# Substitutions in a nanobody designed against a helix-turn-helix domain

The target was a helix-turn-helix domain-containing protein from Actinomycetota. Its site combined hydrophobic and charged residues on helices with neighbouring loops, including the C-terminal tail.

Target sequence: MDEKVAKTPRPHMLDVDEVAELLRIKKGSAYEVIRKINAEQEARGRVVIRGRVRSDVFDALYFPEVD

Starting nanobody, the binder and first lead: QVQLQESGGGLVQAGGSLTLSCAVSGLTFIHYIMGWFRQAPGKEREFVAAIALTDRSAYYTDSVKGRFTISRDNAKNTVFLQMNSLKPEDTAVYYCAARDILNRLSRRSEEGYNYWGQGTQVTVSS

Structure prediction before any mutation:
Amino acid sequence: MDEKVAKTPRPHMLDVDEVAELLRIKKGSAYEVIRKINAEQEARGRVVIRGRVRSDVFDALYFPEVD
Amino acid sequence: QVQLQESGGGLVQAGGSLTLSCAVSGLTFIHYIMGWFRQAPGKEREFVAAIALTDRSAYYTDSVKGRFTISRDNAKNTVFLQMNSLKPEDTAVYYCAARDILNRLSRRSEEGYNYWGQGTQVTVSS
Repeated sequence: MDEKVAKTPRPHMLDVDEVAELLRIKKGSAYEVIRKINAEQEARGRVVIRGRVRSDVFDALYFPEVD
Repeated sequence: QVQLQESGGGLVQAGGSLTLSCAVSGLTFIHYIMGWFRQAPGKEREFVAAIALTDRSAYYTDSVKGRFTISRDNAKNTVFLQMNSLKPEDTAVYYCAARDILNRLSRRSEEGYNYWGQGTQVTVSS
């Protein structure tokens, strides 16, 4: 099994605690990260959930596989 | 008013080490990718390193990999560049720069960085 395509469960949506842990930041800062991303997503016409962020969007911004 | 202020430059012998610092004010620090660029005399400014929020999102130009480490202290609004095993070719003015995390231009491209410091001189003698 290729580690890059493994079936390891990763939630489709990340909550504030997951964002805080992934970025190693305080919970207050994680809320600010989610709010900023979701404001852009909403401005692009996408549905957002308060206090949560899509994991694919988050990963593209903070953990791009190729830069 | 956004300000980026570099410090820690100086003269050092080849093989030596320096730590550069950049104090950032006037922006919400966690929303910005921080970068270091450098410009040697007679050359164009070039990318050195960038970091989003954590060291897991740090990356470097090839010539400094394994020798330089970018880091940041989000509580103090400060970004650092630890430079080890310095070579004469590292001699340059080093610039701290900031860009919004949502910016879509390459993190290696200076055109994506909105705010710049005035630079700090690093001179590596042989």

All structures and binding outcomes were computed, and none was measured. Numbering is sequential along each chain rather than by an antibody scheme, and residues belong to the binder unless assigned to the target.

## Step 1: S57T+D100N

S57 in CDR2 grazed target Y62, and D100 in CDR3 formed a salt bridge with target K36. With S57T+D100N, recognition was predicted to deteriorate. No reliable pose emerged. Neutral asparagine cannot form a salt bridge, a possible cause, although threonine may have contributed.

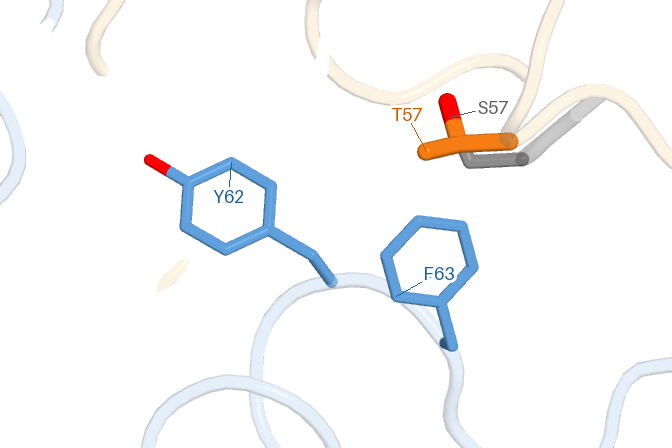
S57T near target Y62 and F63, with the old side chain gray, the new one orange and target residues blue. Dashes in these pictures mark polar contacts in a single prediction; some don't hold up in repeat predictions, and the text doesn't count them.

## Step 2: H31L+Y59R

H31 in CDR1 lay against target E32 and K36, while Y59 in CDR2 only brushed target D67. The sequence containing H31L+Y59R was predicted to bind more tightly and became the current lead.

L31 packed against target V33 and K36, and R59 against target V66 and D67. I30 shifted from target S29 to I25 and gained a backbone hydrogen bond to target Y62. Leucine plausibly suited the nonpolar valine and arginine the acidic tail, but their contributions were not separated.

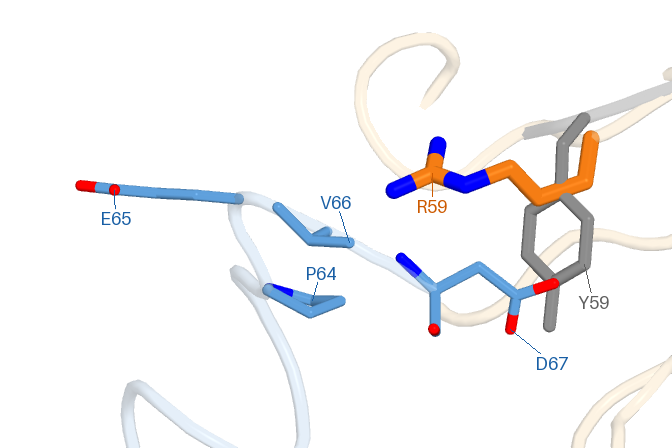
Y59R beside target P64 to D67, with the old binder laid onto the new pose.

## Step 3: L31K+R59Y

L31 touched target V33 and K36, and R59 touched target V66 and D67. Bearing L31K+R59Y, the binder was expected to bind less strongly. Its placement was uncertain. Lysine may have been repelled by target K36, while restoring tyrosine removed a positive charge near the tail.

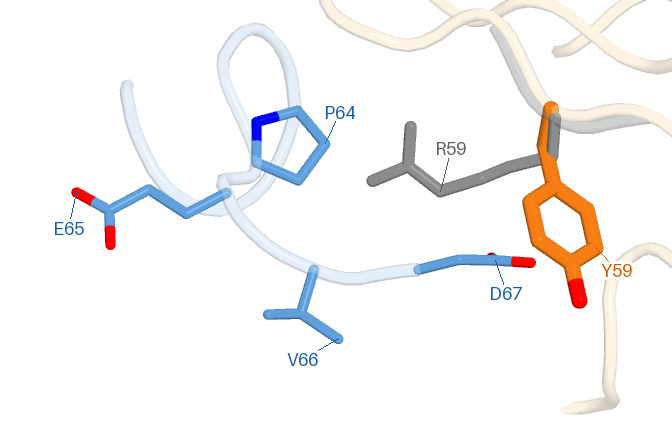
R59Y beside target P64 to D67, with the variant laid onto the earlier pose.

## Step 4: I30W+I101L

I30 rested on target I25, and I101 on target L61 and Y62. Recognition was predicted to decline with I30W+I101L. Both replacements kept these contacts, W30 added target S29, and framework N74 gained a hydrogen bond to target L23's backbone. S57 lost target P64, but the contacts did not clearly explain the decline.

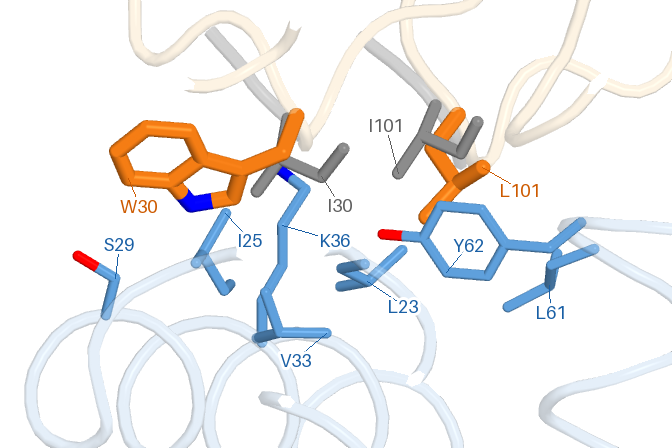
I30W+I101L among target I25, S29, L61 and Y62.

## Step 5: I30L+D100L

I30 packed against target I25, and D100 paired with target K36. The sequence containing I30L+D100L bound far more loosely in the prediction. No dependable pose was found. Losing the salt bridge was a likely factor, though reshaping position 30 could also have mattered.

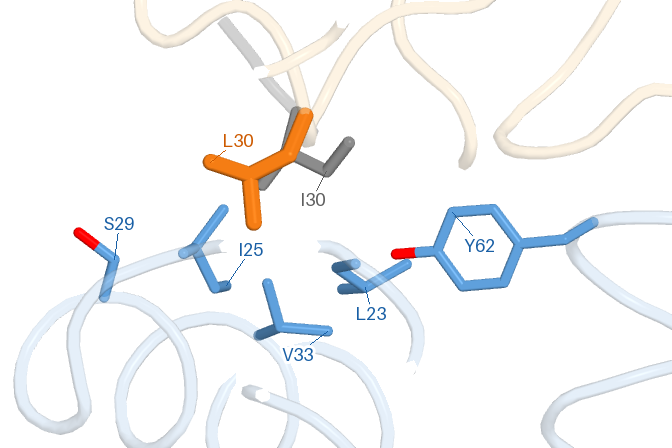
I30L near target L23, I25, V33 and Y62.

## Step 6: I30E+S57N

I30 contacted target I25, and S57 lay against target P64. Bearing I30E+S57N, the binder was predicted to bind less strongly. The complex could not be modelled with confidence. A carboxylate probably suited the hydrophobic surroundings of position 30 poorly, but asparagine's effect remained unknown.

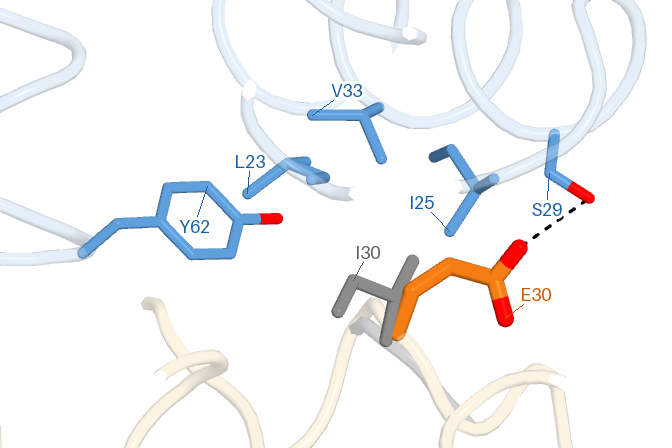
I30E near target L23, I25, V33 and Y62.

## Step 7: L31F

L31 sat against target V33 and K36. With L31F, predicted recognition deteriorated. Phenylalanine kept both contacts and added target E32, but I30 lost its backbone hydrogen bond to target Y62. The larger ring may have displaced CDR1, trading a well-placed bond for extra surface contact.

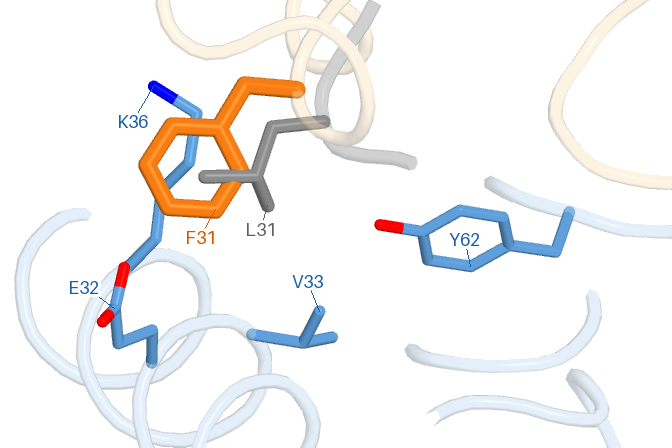
L31F beside target E32, V33, K36 and Y62.

## Step 8: T28H+R59K

T28 scarcely reached target E32, while R59 lay along target V66 and D67. The sequence containing T28H+R59K was computed to bind more loosely. Its pose was unresolved. Lysine kept the charge, so arginine's longer reach and broader hydrogen bonding may have mattered, unless histidine was responsible.

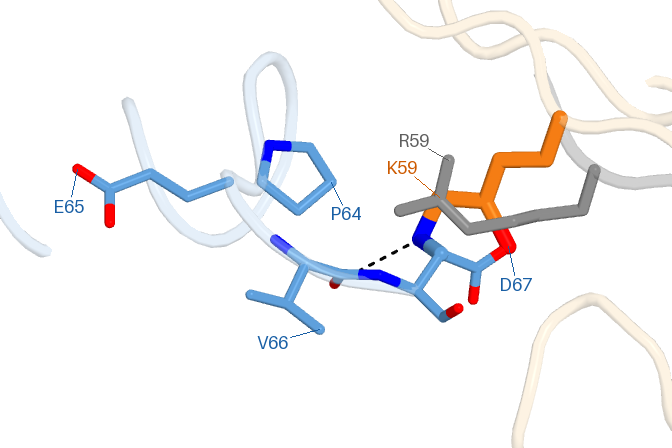
R59K beside target P64, E65, V66 and D67.

## Step 9: L53W+R104F

L53 packed against target L23, Y62 and F63. R104 formed a salt bridge with target E40, close to the like-charged target R44. Bearing L53W+R104F, the binder was expected to bind less strongly. No trustworthy pose resulted. Crowding by tryptophan or loss of the salt bridge could each have been the cause.

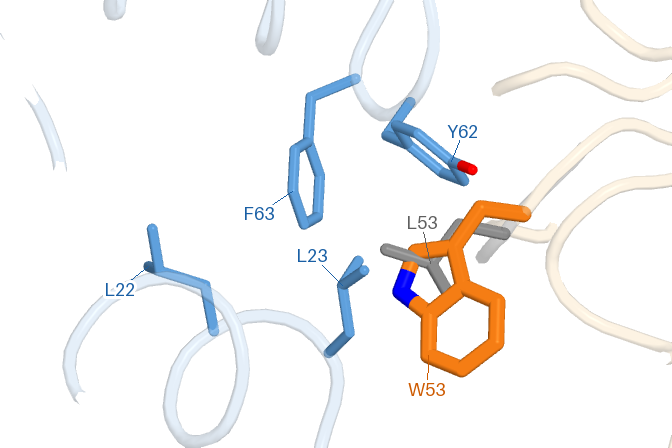
L53W near target L22, L23, Y62 and F63.

## Step 10: L31I+L102Y

L31 touched target V33 and K36, while L102 lay against target K36, E40 and L61. With L31I+L102Y, recognition was predicted to deteriorate sharply. The binder had no clear placement. Both substitutions altered the shapes presented around target K36, possibly spoiling a close fit.

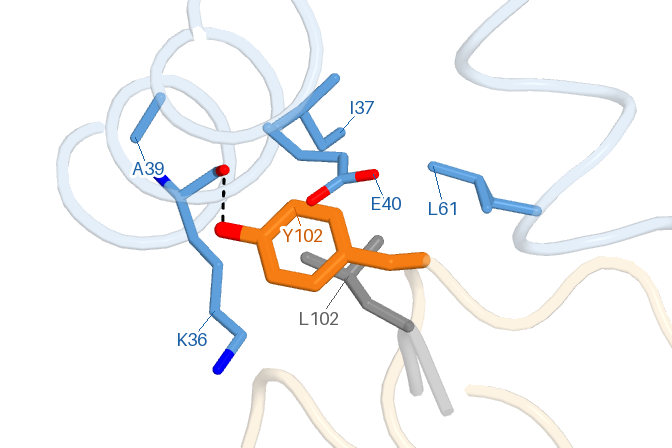
L102Y near target K36, E40 and L61.

## Step 11: R107H

R107 in CDR3 rested on target P64. The sequence containing R107H was predicted to bind more loosely. Its pose was uncertain, but shorter, mostly neutral histidine was probably a poorer partner for the acidic tail.

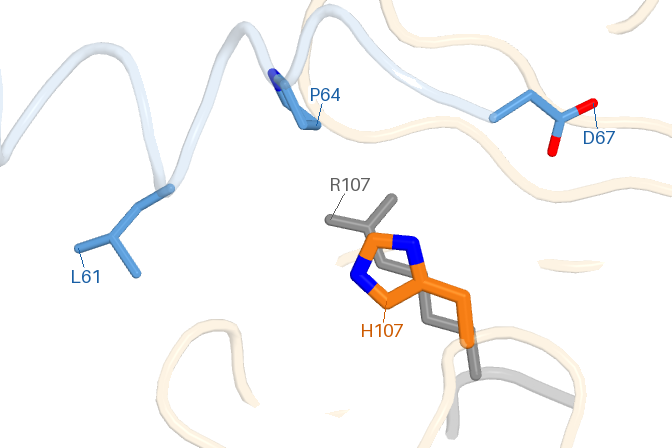
R107H near target L61, P64 and D67.

## Step 12: T28D+L102F

T28 skimmed target E32, and L102 packed against target K36, E40 and L61. Bearing T28D+L102F, the binder bound less strongly in the computation. No convincing pose emerged. Aspartate may have repelled target E32, or a ring may again have fitted position 102 poorly.

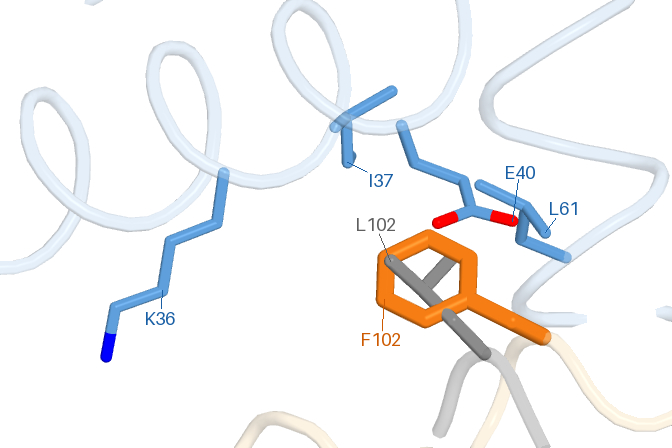
L102F near target K36, I37, E40 and L61.

## Step 13: L53G

L53 lay against target L23, Y62 and F63. With L53G, recognition was predicted to improve greatly, and this variant became the current lead.

Glycine only grazed target L23 and Y62, and S57 lost target P64. However, I30 gained packing against target V33 and Y62, and R56 against target F63. Leucine had probably acted as a spacer whose removal let its neighbours settle closer. This was consistent with the poor result for the variant carrying tryptophan here.

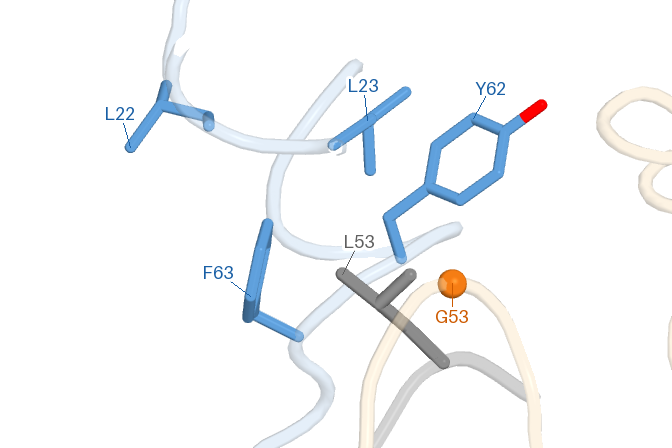
L53G beside target L22, L23, Y62 and F63.

## Step 14: D100F+L102I

D100 paired with target K36, and L102 touched target K36, E40 and L61. The sequence containing D100F+L102I was predicted to bind far more loosely. It lacked a reliable pose. Phenylalanine removed the complementary charge and isoleucine moved a branch nearer the backbone, either of which could have disturbed CDR3.

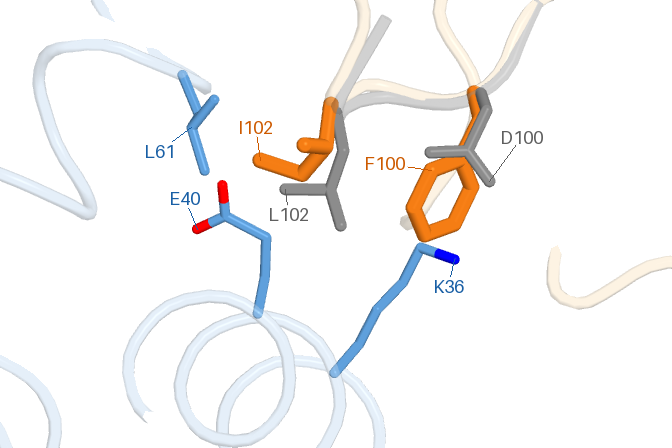
D100F+L102I near target K36, E40 and L61, with the variant laid onto the earlier pose.

## Step 15: I33A+D55E

Neither I33 in CDR1 nor D55 in CDR2 touched the target consistently. Bearing I33A+D55E, the binder was predicted to bind more strongly and became the current lead.

E55 formed a salt bridge with target R24, and G53 gained a backbone-to-backbone hydrogen bond with target Y62. Glutamate's extra methylene probably supplied the necessary reach. A33 still made no consistent contact, though it may have helped indirectly.

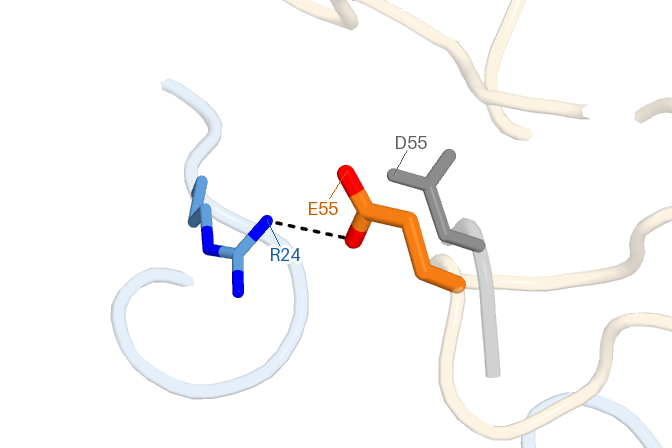
D55E beside target R24.

## Step 16: D100G+I101V

D100 formed its salt bridge with target K36, and I101 packed against target K36, L61 and Y62. With D100G+I101V, predicted recognition deteriorated greatly. G100 made no lasting contact, and V101 retained only target Y62. Shortening both side chains left target K36 without either partner, a likely reason for the loss.

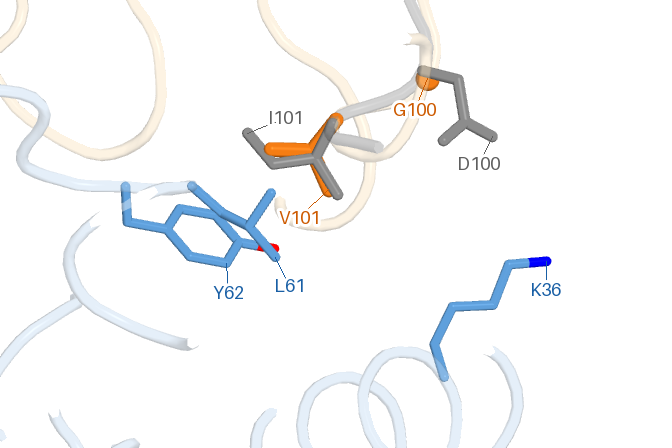
D100G+I101V near target K36, L61 and Y62.

## Step 17: L31I

L31 contacted target V33 and K36. The sequence containing L31I was expected to bind more loosely. Isoleucine kept target K36 but lost V33. Together with the phenylalanine result, this suggested that leucine's shape mattered beyond its hydrophobicity.

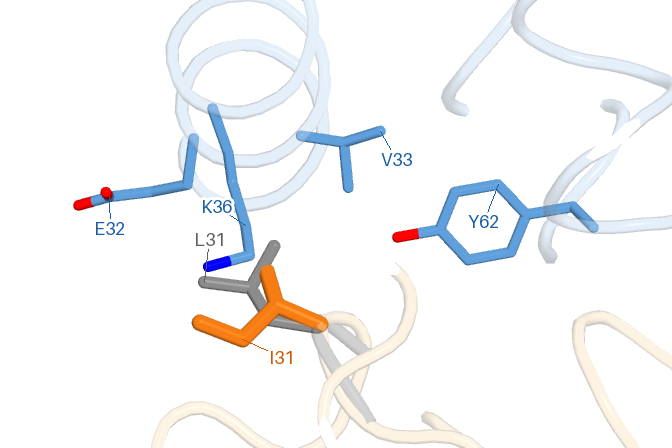
L31I beside target E32, V33, K36 and Y62.

## Step 18: S57P+R59V

S57 again rested on target P64. R59 hydrogen-bonded to the backbone of target P64 and E65 and formed a salt bridge with target D67. Bearing S57P+R59V, the binder was predicted to bind far less strongly.

P57 packed against target F63 and P64, while V59 merely touched target D67. G53 lost its hydrogen bond to target Y62, and R56 lost target F63. Valine could not replace arginine's polar bonds, and proline may have distorted CDR2.

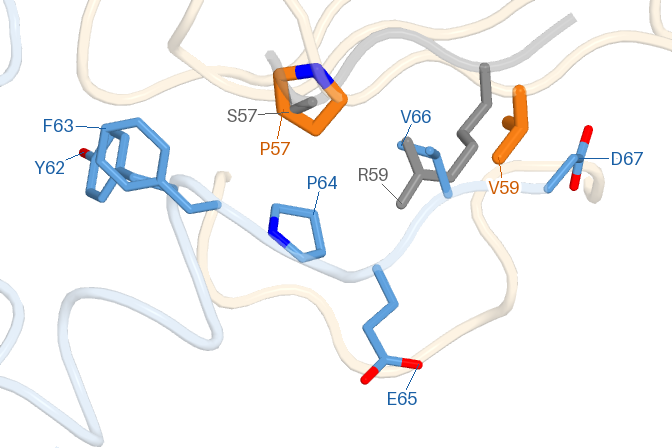
S57P+R59V along target Y62 to D67.

## The resulting design

The best design came from step 15 and carried H31L+I33A+L53G+D55E+Y59R. Its interface was modelled with confidence, and its predicted binding was far better than that of the starting nanobody.

Final sequence: QVQLQESGGGLVQAGGSLTLSCAVSGLTFILYAMGWFRQAPGKEREFVAAIAGTERSARYTDSVKGRFTISRDNAKNTVFLQMNSLKPEDTAVYYCAARDILNRLSRRSEEGYNYWGQGTQVTVSS

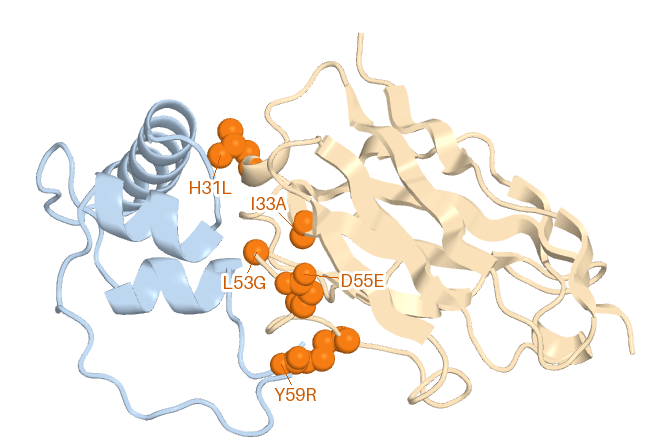
The final complex, with the target pale blue, the binder pale orange and side chains differing from the start as orange spheres.

## What the predictions favored

The predictions favored a close aliphatic fit around target Y62. I30 covered target L23, I25, V33 and Y62, L31 met target V33 and K36, and I101 and L102 packed against target K36 and L61. Glycine at 53 appeared to make room for this fit and bonded to the target backbone.

Complementary charges surrounded that core: E55 faced target R24, D100 target K36, and R104 target E40. R59, R107 and R108 all paired with target D67, and R59 also held the tail's backbone.

The predictions argued against bulk at 53 and against phenylalanine or isoleucine at 31. Every variant that replaced I30, R59, D100, I101 or L102 also fared worse, although those substitutions came in pairs, leaving their individual costs uncertain.